Side-chain replacements in a minibinder against ATP phosphoribosyltransferase

The target is ATP phosphoribosyltransferase from a Deltaproteobacteria bacterium.

Target sequence: MTRPIILAMPKGRILQEGAAVFARAGYDLSPVLGDSRKLVLECGPVRVLVLRSSDIATYVAHGAADAGIAGSDVLDEEGRDLFEPLDLGIGRCRMIVAERADARIDDRAQAHLRVATKYPRTTRAYLQRKGITAEVIKLSGAIELGPLTGLCDRIVDITQTGETLRQNGLIEIDTITEVSTRLVVNPARLKLDGERLGGMIEALERAVADKPV

Starting binder sequence: PLTAKEMLEYLENGLDFEYFLVDFVEYFLENSEEIEEFADKHNYEIVDFEDEEEERKFYVEFFKEKLQ

Predicted starting complex, target first:
Amino acid sequence: MTRPIILAMPKGRILQEGAAVFARAGYDLSPVLGDSRKLVLECGPVRVLVLRSSDIATYVAHGAADAGIAGSDVLDEEGRDLFEPLDLGIGRCRMIVAERADARIDDRAQAHLRVATKYPRTTRAYLQRKGITAEVIKLSGAIELGPLTGLCDRIVDITQTGETLRQNGLIEIDTITEVSTRLVVNPARLKLDGERLGGMIEALERAVADKPV
Amino acid sequence: PLTAKEMLEYLENGLDFEYFLVDFVEYFLENSEEIEEFADKHNYEIVDFEDEEEERKFYVEFFKEKLQ
């Protein structure tokens, strides 16, 4: 029997939304939607690996998975050499800069600006484009606490509605980029198994075009 | 393909998962039920490991028990 396509997917809402997109493309991934704690799910021609979001690009880049779905925020930050043929249009949010609403900062007056983020590479590139000199502080979580505790002056983080920022007394001052879930494919596997992976890409392209999420 | 003994050796010597990831995934795919049963027995959620040290400790324990 032909080896199944190994597809890496993150647990949670994106798993559910991704399964719906794949279903419209003709790939029934319904086994991933159960209450099982299983991490490997057989879905006919596709075998799904359920991973942490942060591991997907690594698994695809090394060929441990043939393809995966991941947020463009993580993909752009990691900068791995992956083929991103398609925006799935799910998991939409934005990457923004925020500061305290009650301590607004004039960039020209601030001698030492500190920006906390879990996206240091993306943040440094943004600051360079804007001509802003700042210290970038990498945090793994609870980014919105940085300004409140005096760790930093601004944050770079993703947000969907902005509610968590407002609840913490923060205001958005700029949008760096729009974020959505992308299909990523191992370039070497695409060369070796281009018929099946190419077919999957084309089917997903049609599914996204017919019913934009 | 790596044996359970070779997997344990790599993990105990501190080799980053990234350097043997393909072999690890192949082992996992062939043995996922056994690994998942071990995780359930010891109240672990594999996707919920907080850091790489916790994840490494889990797999070291798994392979040690398997090799007894």

All structures and effects on binding described here are computed, and none has been tested experimentally.

The predicted binding verdict for E18T+V25A is worse than for the starting design, our initial reference. Both positions lie in the binder's second helix. In the reference, Glu18 lies against the target's Thr58 and His62, hydrogen-bonds to that histidine and forms a salt bridge with Arg80, while Val25 touches the target's Tyr59 and Ala64. Both replacements shorten a contacting side chain, and threonine also gives up the charge. The mutant has no reliable docking arrangement, so we cannot tell which change matters, and the reference stays.

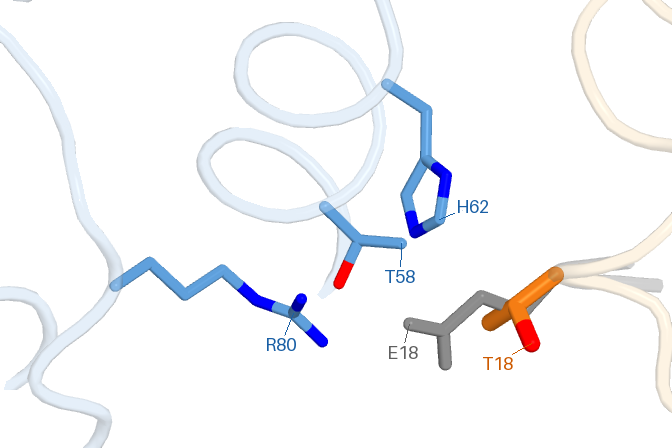
E18T laid onto the earlier design's pose near target Thr58, His62 and Arg80, with the old side chain gray, the new one orange and target residues blue. Each close-up shows one of several predicted models, with close polar atoms joined by dashes; only those that persist from model to model count as bonds in the text.

When G14D+V60I is introduced, predicted binding declines. Neither Gly14, in a binder loop, nor Val60, in the third helix, makes a lasting contact with the target, and the mutant cannot be placed with confidence. The contacts offer no explanation, though losing glycine's backbone freedom could strain the loop. The pair is dropped.

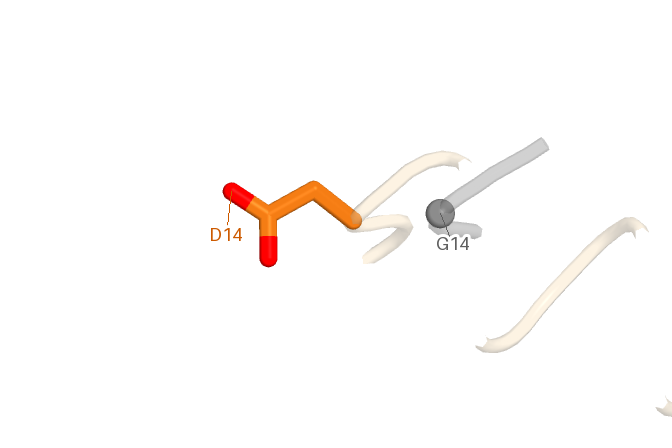
G14D, with no target residue close enough to be drawn.

Should E55L be adopted, the target is expected to be held more weakly. The binder's Glu55, in the third helix, forms a salt bridge with Arg52 in a target loop. Leucine cannot pair with that charge, which plausibly explains why the mutant finds no well-defined pose. Glutamate stays.

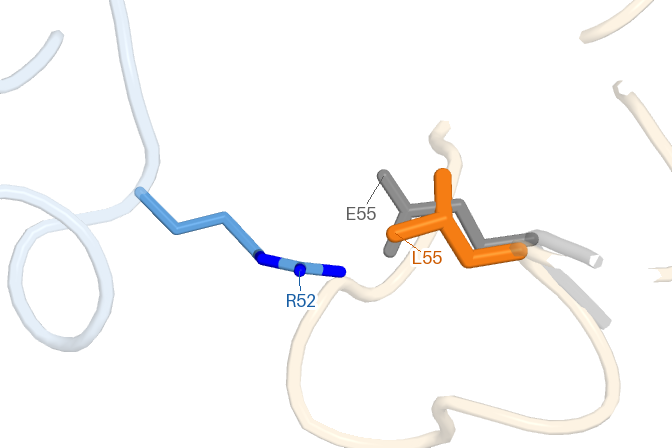
E55L laid onto the earlier design's pose, beside target Arg52.

Following E45P+F49Y, the binder is predicted to bind more weakly. Both residues belong to the loop between its second and third helices. Glu45 rests against the target's Arg37 and forms a salt bridge with it, and the backbone of Phe49 hydrogen-bonds to the target's Arg52. Proline removes the charge and restricts the backbone, while tyrosine adds a hydroxyl. Either could be responsible for the mutant's uncertain placement, and neither is kept.

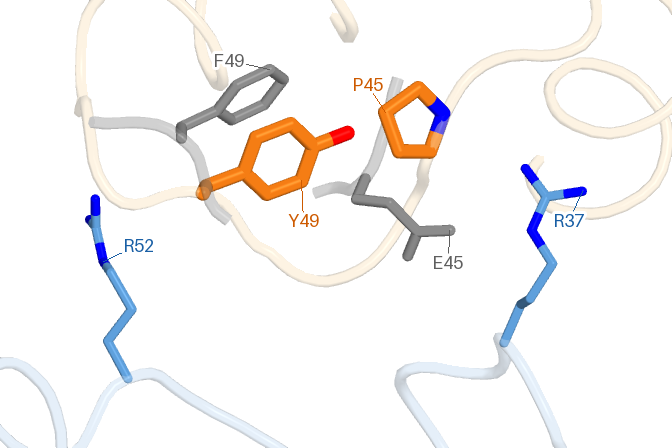
E45P+F49Y, with target Arg37 and Arg52.

If I46P is tested, it should come out behind the reference in predicted binding. Ile46, in the same binder loop, leans on the target's Leu39. Proline is also nonpolar, but it is shorter and fixes the local backbone. No dependable pose emerges in this sequence background, so the cause is unclear and the reference is unchanged.

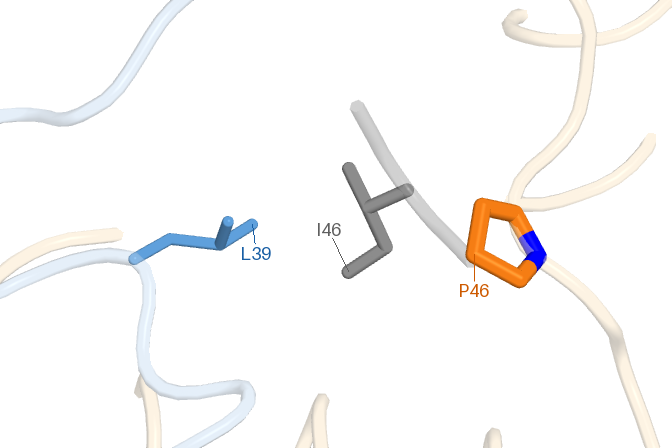
I46P laid onto the earlier design's pose, next to target Leu39.

The L29M+E52D replacement enhances predicted affinity. Leu29, in the binder's second helix, touches only the target's Val40, whereas Met29 also reaches Ile6, Arg47 and Leu49, all on target strands. A longer, flexible, unbranched side chain seems well suited to spreading over this largely nonpolar patch. In the binder's third helix, Glu52 has no persistent partner, but the shorter Asp52 makes a salt bridge with the target's Arg52. Both changes add contacts, so we cannot divide the credit. This mutant becomes the reference.

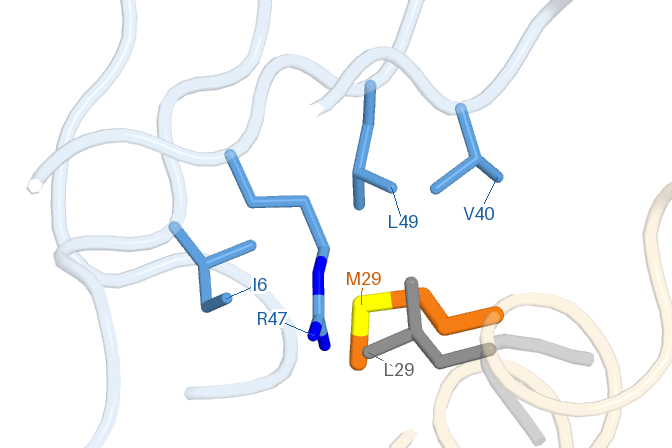
L29M, with target Ile6, Val40, Arg47 and Leu49.

For E18Y+S32W, the modeled verdict is much worse binding. Tyrosine takes away the charge that binder Glu18 offers the target's Arg80 and puts a ring beside Thr58 and His62. Further along the second helix, tryptophan replaces the small Ser32, which sits against the target's Val40. The mutant has no convincing pose, perhaps because one or both rings are too bulky, and it is set aside.

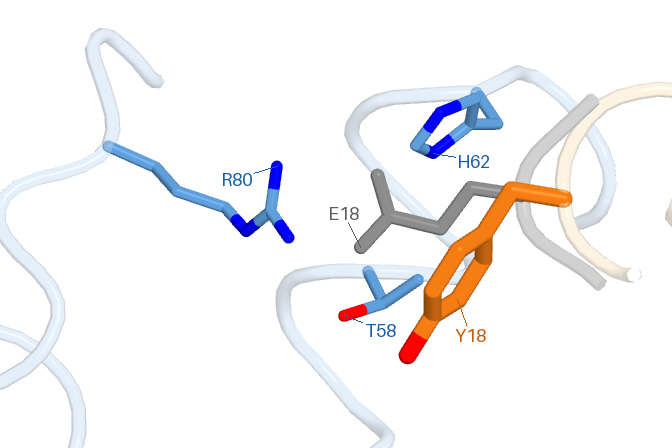
E18Y, with target Thr58, His62 and Arg80.

When E18M+D52S is put into the reference, computed binding falls sharply. This removes two binder carboxylates together, Glu18 from the target's Arg80 and Asp52 from the target's Arg52. Neither methionine nor serine can make a salt bridge, and the complex is no longer modeled reliably. The two losses cannot be weighed separately, and the reference stands.

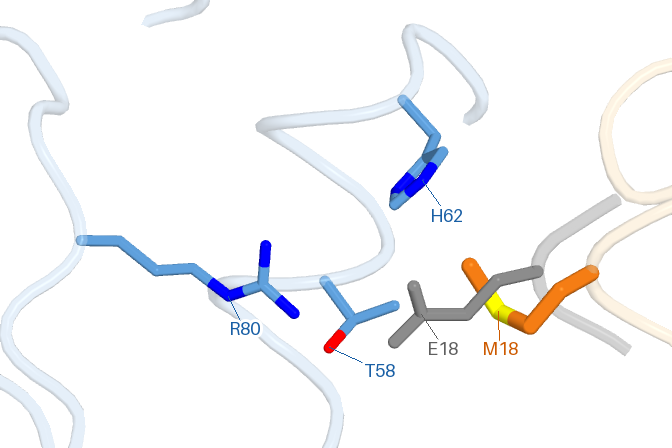
E18M, with target Thr58, His62 and Arg80.

Should E18T+V47A be adopted, the model has the target held more tightly. Binder Thr18 still touches the target's His62 but gives up the hydrogen bond, the Thr58 contact and the salt bridge to Arg80, so those interactions are evidently dispensable here. In the binder loop, Val47 contacts the target's Lys11, Leu39, Val50 and Leu51, while Ala47 keeps only Lys11 and Leu51. Lost contacts do not explain a gain. The smaller side chain may let the loop settle more comfortably, but neither replacement is isolated. Both go into the new reference.

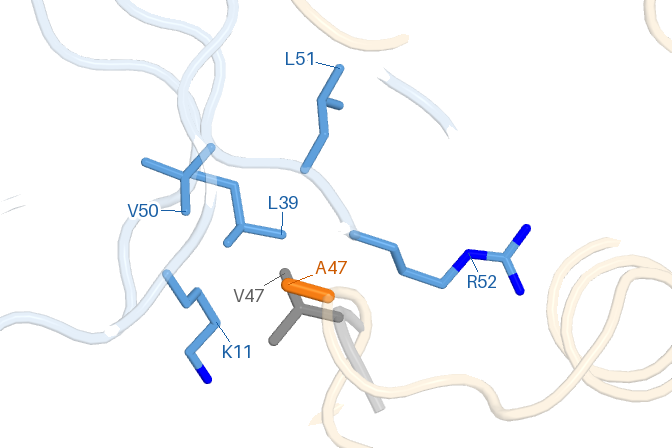
V47A, with target Lys11, Leu39, Val50, Leu51 and Arg52.

Following S32F, predicted binding is far weaker. Binder Ser32 lies against the target's Val40, and with phenylalanine there the binder has no clear seat on the target. This single replacement echoes the earlier mutant containing S32W, and suggests too little room for an aromatic ring, even beside a nonpolar partner. Serine is retained.

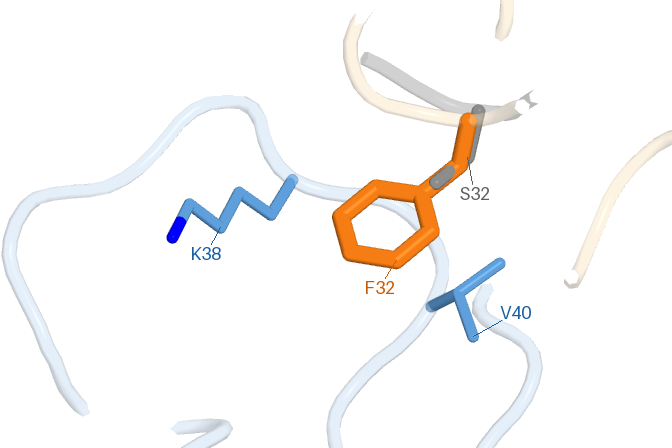
S32F, with target Lys38 and Val40.

If F28W+E55P is tested, its predicted binding should fall far behind the reference. Phe28, in the binder's second helix, covers the target's Leu39 and Val40, and tryptophan needs more space there. Binder Glu55 pairs with the target's Arg52, although it also sits near the like-charged Asp55 of the target. Proline would remove that repulsion, but it also removes the salt bridge and tends to disrupt a helix. No trustworthy pose remains to separate these effects, and the mutant is discarded.

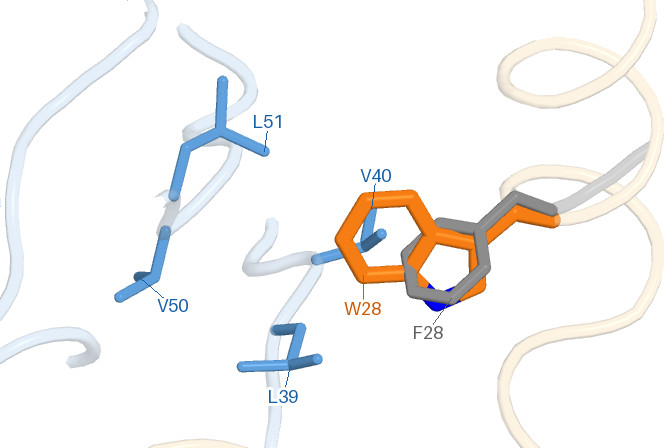
F28W, with target Leu39, Val40, Val50 and Leu51.

The I46P replacement, made in the present reference, enhances computed affinity. Binder Pro46 touches the target's Leu39 just as isoleucine does. Elsewhere, binder Glu36 gains a hydrogen bond to the backbone of the target's Val40, while binder Met29 loses touch with that valine. The same replacement was unfavorable in the starting design, so its effect depends on the surrounding sequence. Perhaps, with alanine now next door, proline stiffens the loop in a useful shape. This mutant is the new reference.

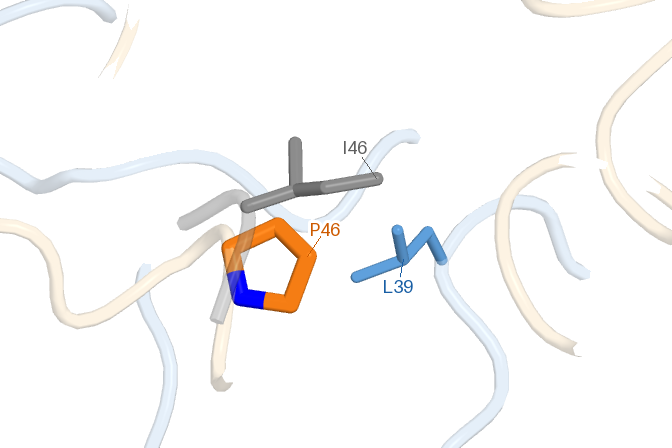
I46P, with target Leu39.

The verdict on F24I is a large drop in predicted binding. Phe24, in the binder's second helix, only grazes the target's Tyr59, yet the isoleucine mutant has no settled pose. So slight a contact hardly accounts for this. The ring may support the binder's own fold in a way that a smaller, beta-branched side chain cannot. Phenylalanine stays.

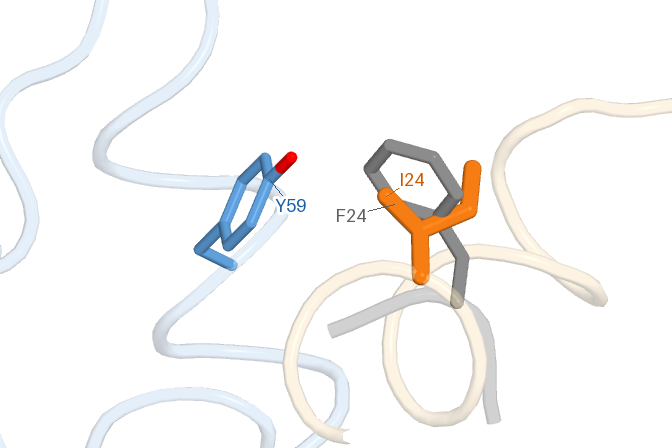
F24I, with target Tyr59.

When V25A is introduced alone, modeled binding improves greatly. Binder Ala25 touches the same target residues as valine, Tyr59 and Ala64. Binder Met29 regains the target's Val40, while the hydrogen bonds from binder Glu36 to the Val40 backbone and from the binder's Phe49 backbone to target Arg52 disappear. These exchanges do not obviously explain so large a gain. Alanine favors helices and may let this one sit more snugly. It is carried forward, and since the reference now contains both E18T and V25A, the unfavorable pair from the first mutant, context clearly matters here too.

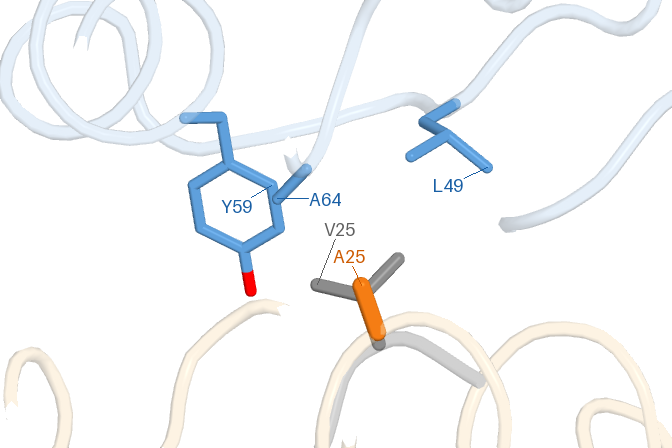
V25A, with target Leu49, Tyr59 and Ala64.

Should E45D+V60I be adopted, the target is predicted to be held about equally tightly. In the reference, binder Glu45 makes salt bridges with both Lys11 and Arg37 of the target. The shorter Asp45 loses Arg37 but keeps the bridge to Lys11 and nestles against it, apparently a fair exchange. Binder position 60 has no regular target contact with either side chain. The reference is kept.

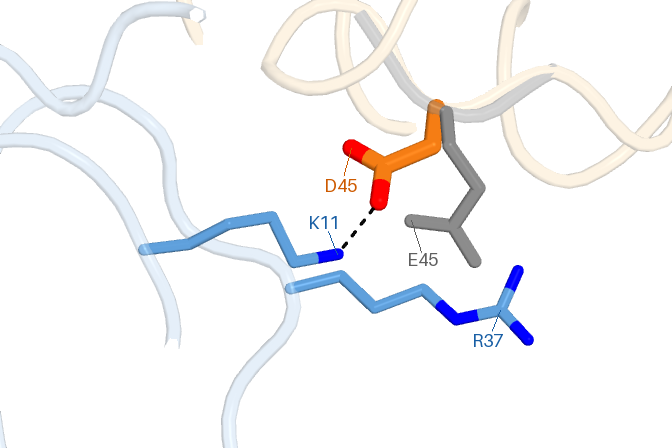
E45D, with target Lys11 and Arg37.

Following A47S+F49H, the binder is expected to bind far more weakly. Its Ala47 now sits against the target's Lys11, Val50 and Leu51, and its Phe49 lies on the target's Arg52. Both replacements make these loop positions more polar. A hydroxyl may be poorly accommodated against valine and leucine, and histidine may cover the arginine less well. Without a credible pose neither can be singled out, and both are dropped.

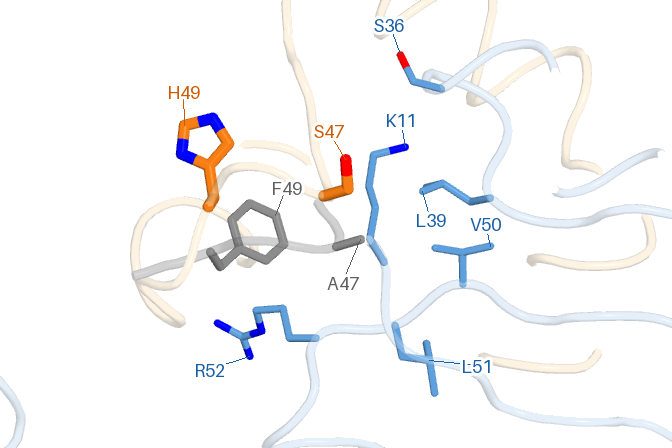
A47S+F49H, with target Lys11, Ser36, Leu39, Val50, Leu51 and Arg52.

If N43G+E45D is tested, its predicted binding should be about level with the reference. Binder loop position 43 makes no sustained target contact as asparagine or glycine. Asp45 again lies against the target's Lys11 and keeps that salt bridge while losing Arg37. The repeated result suggests that either acidic residue serves here, and the reference is unchanged.

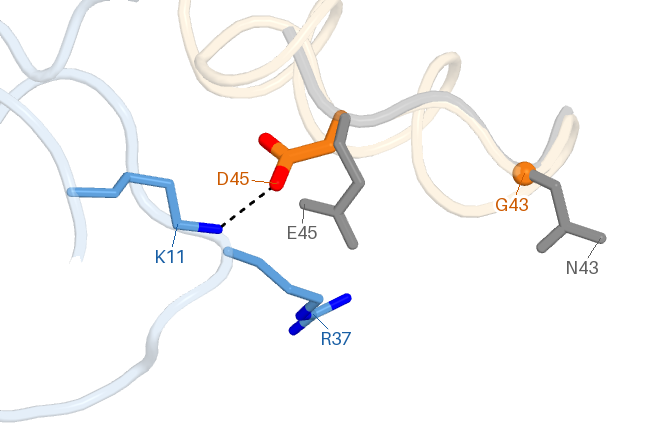
N43G+E45D, with target Lys11 and Arg37.

The best design overall is therefore the reference carrying E18T+V25A+L29M+I46P+V47A+E52D. It has a confidently modeled interface and is predicted to bind far better than the starting design.

Final binder sequence: PLTAKEMLEYLENGLDFTYFLVDFAEYFMENSEEIEEFADKHNYEPADFEDDEEERKFYVEFFKEKLQ

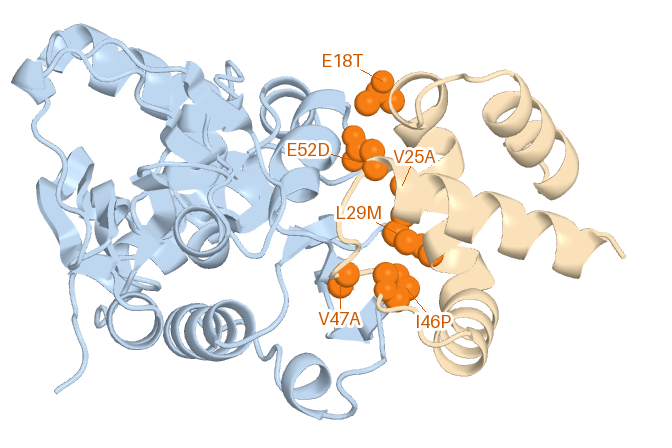
The whole final complex, with the target pale blue, the binder pale orange and the side chains that differ from the start as orange spheres.

For this target, the predictions favor a largely nonpolar helical face with carefully sized side chains. The binder's Leu21 and small Ala25 meet the target's Tyr59 and Ala64, with Leu21 also covering Thr58 and His62, and Thr18 touching His62 without needing a charge. The binder's Phe28 covers the target's Leu39 and Val40, and its flexible Met29 extends over Ile6, Val40, Arg47 and Leu49. Binder position 32 is best left small and position 24 aromatic. In the binder loop, the models prefer compact, nonpolar Pro46 and Ala47 against the target's Leu39, Val50 and Leu51, with Phe49 on the target's Arg52.

Around these contacts, the favored design offers acids to the target's basic residues: binder Asp40 to Arg37, Glu45 to Lys11 and Arg37, and Asp52 and Glu55 to Arg52, despite the target's nearby Asp55. Binder Glu36 adds a hydrogen bond to the target's Leu39 backbone. The predictions argue against an aromatic ring at binder position 32, against removing the acids facing Arg52, and against making binder positions 47 and 49 polar together. They also caution against dismissing a replacement after one attempt, since I46P and V25A are favored only once other positions have changed.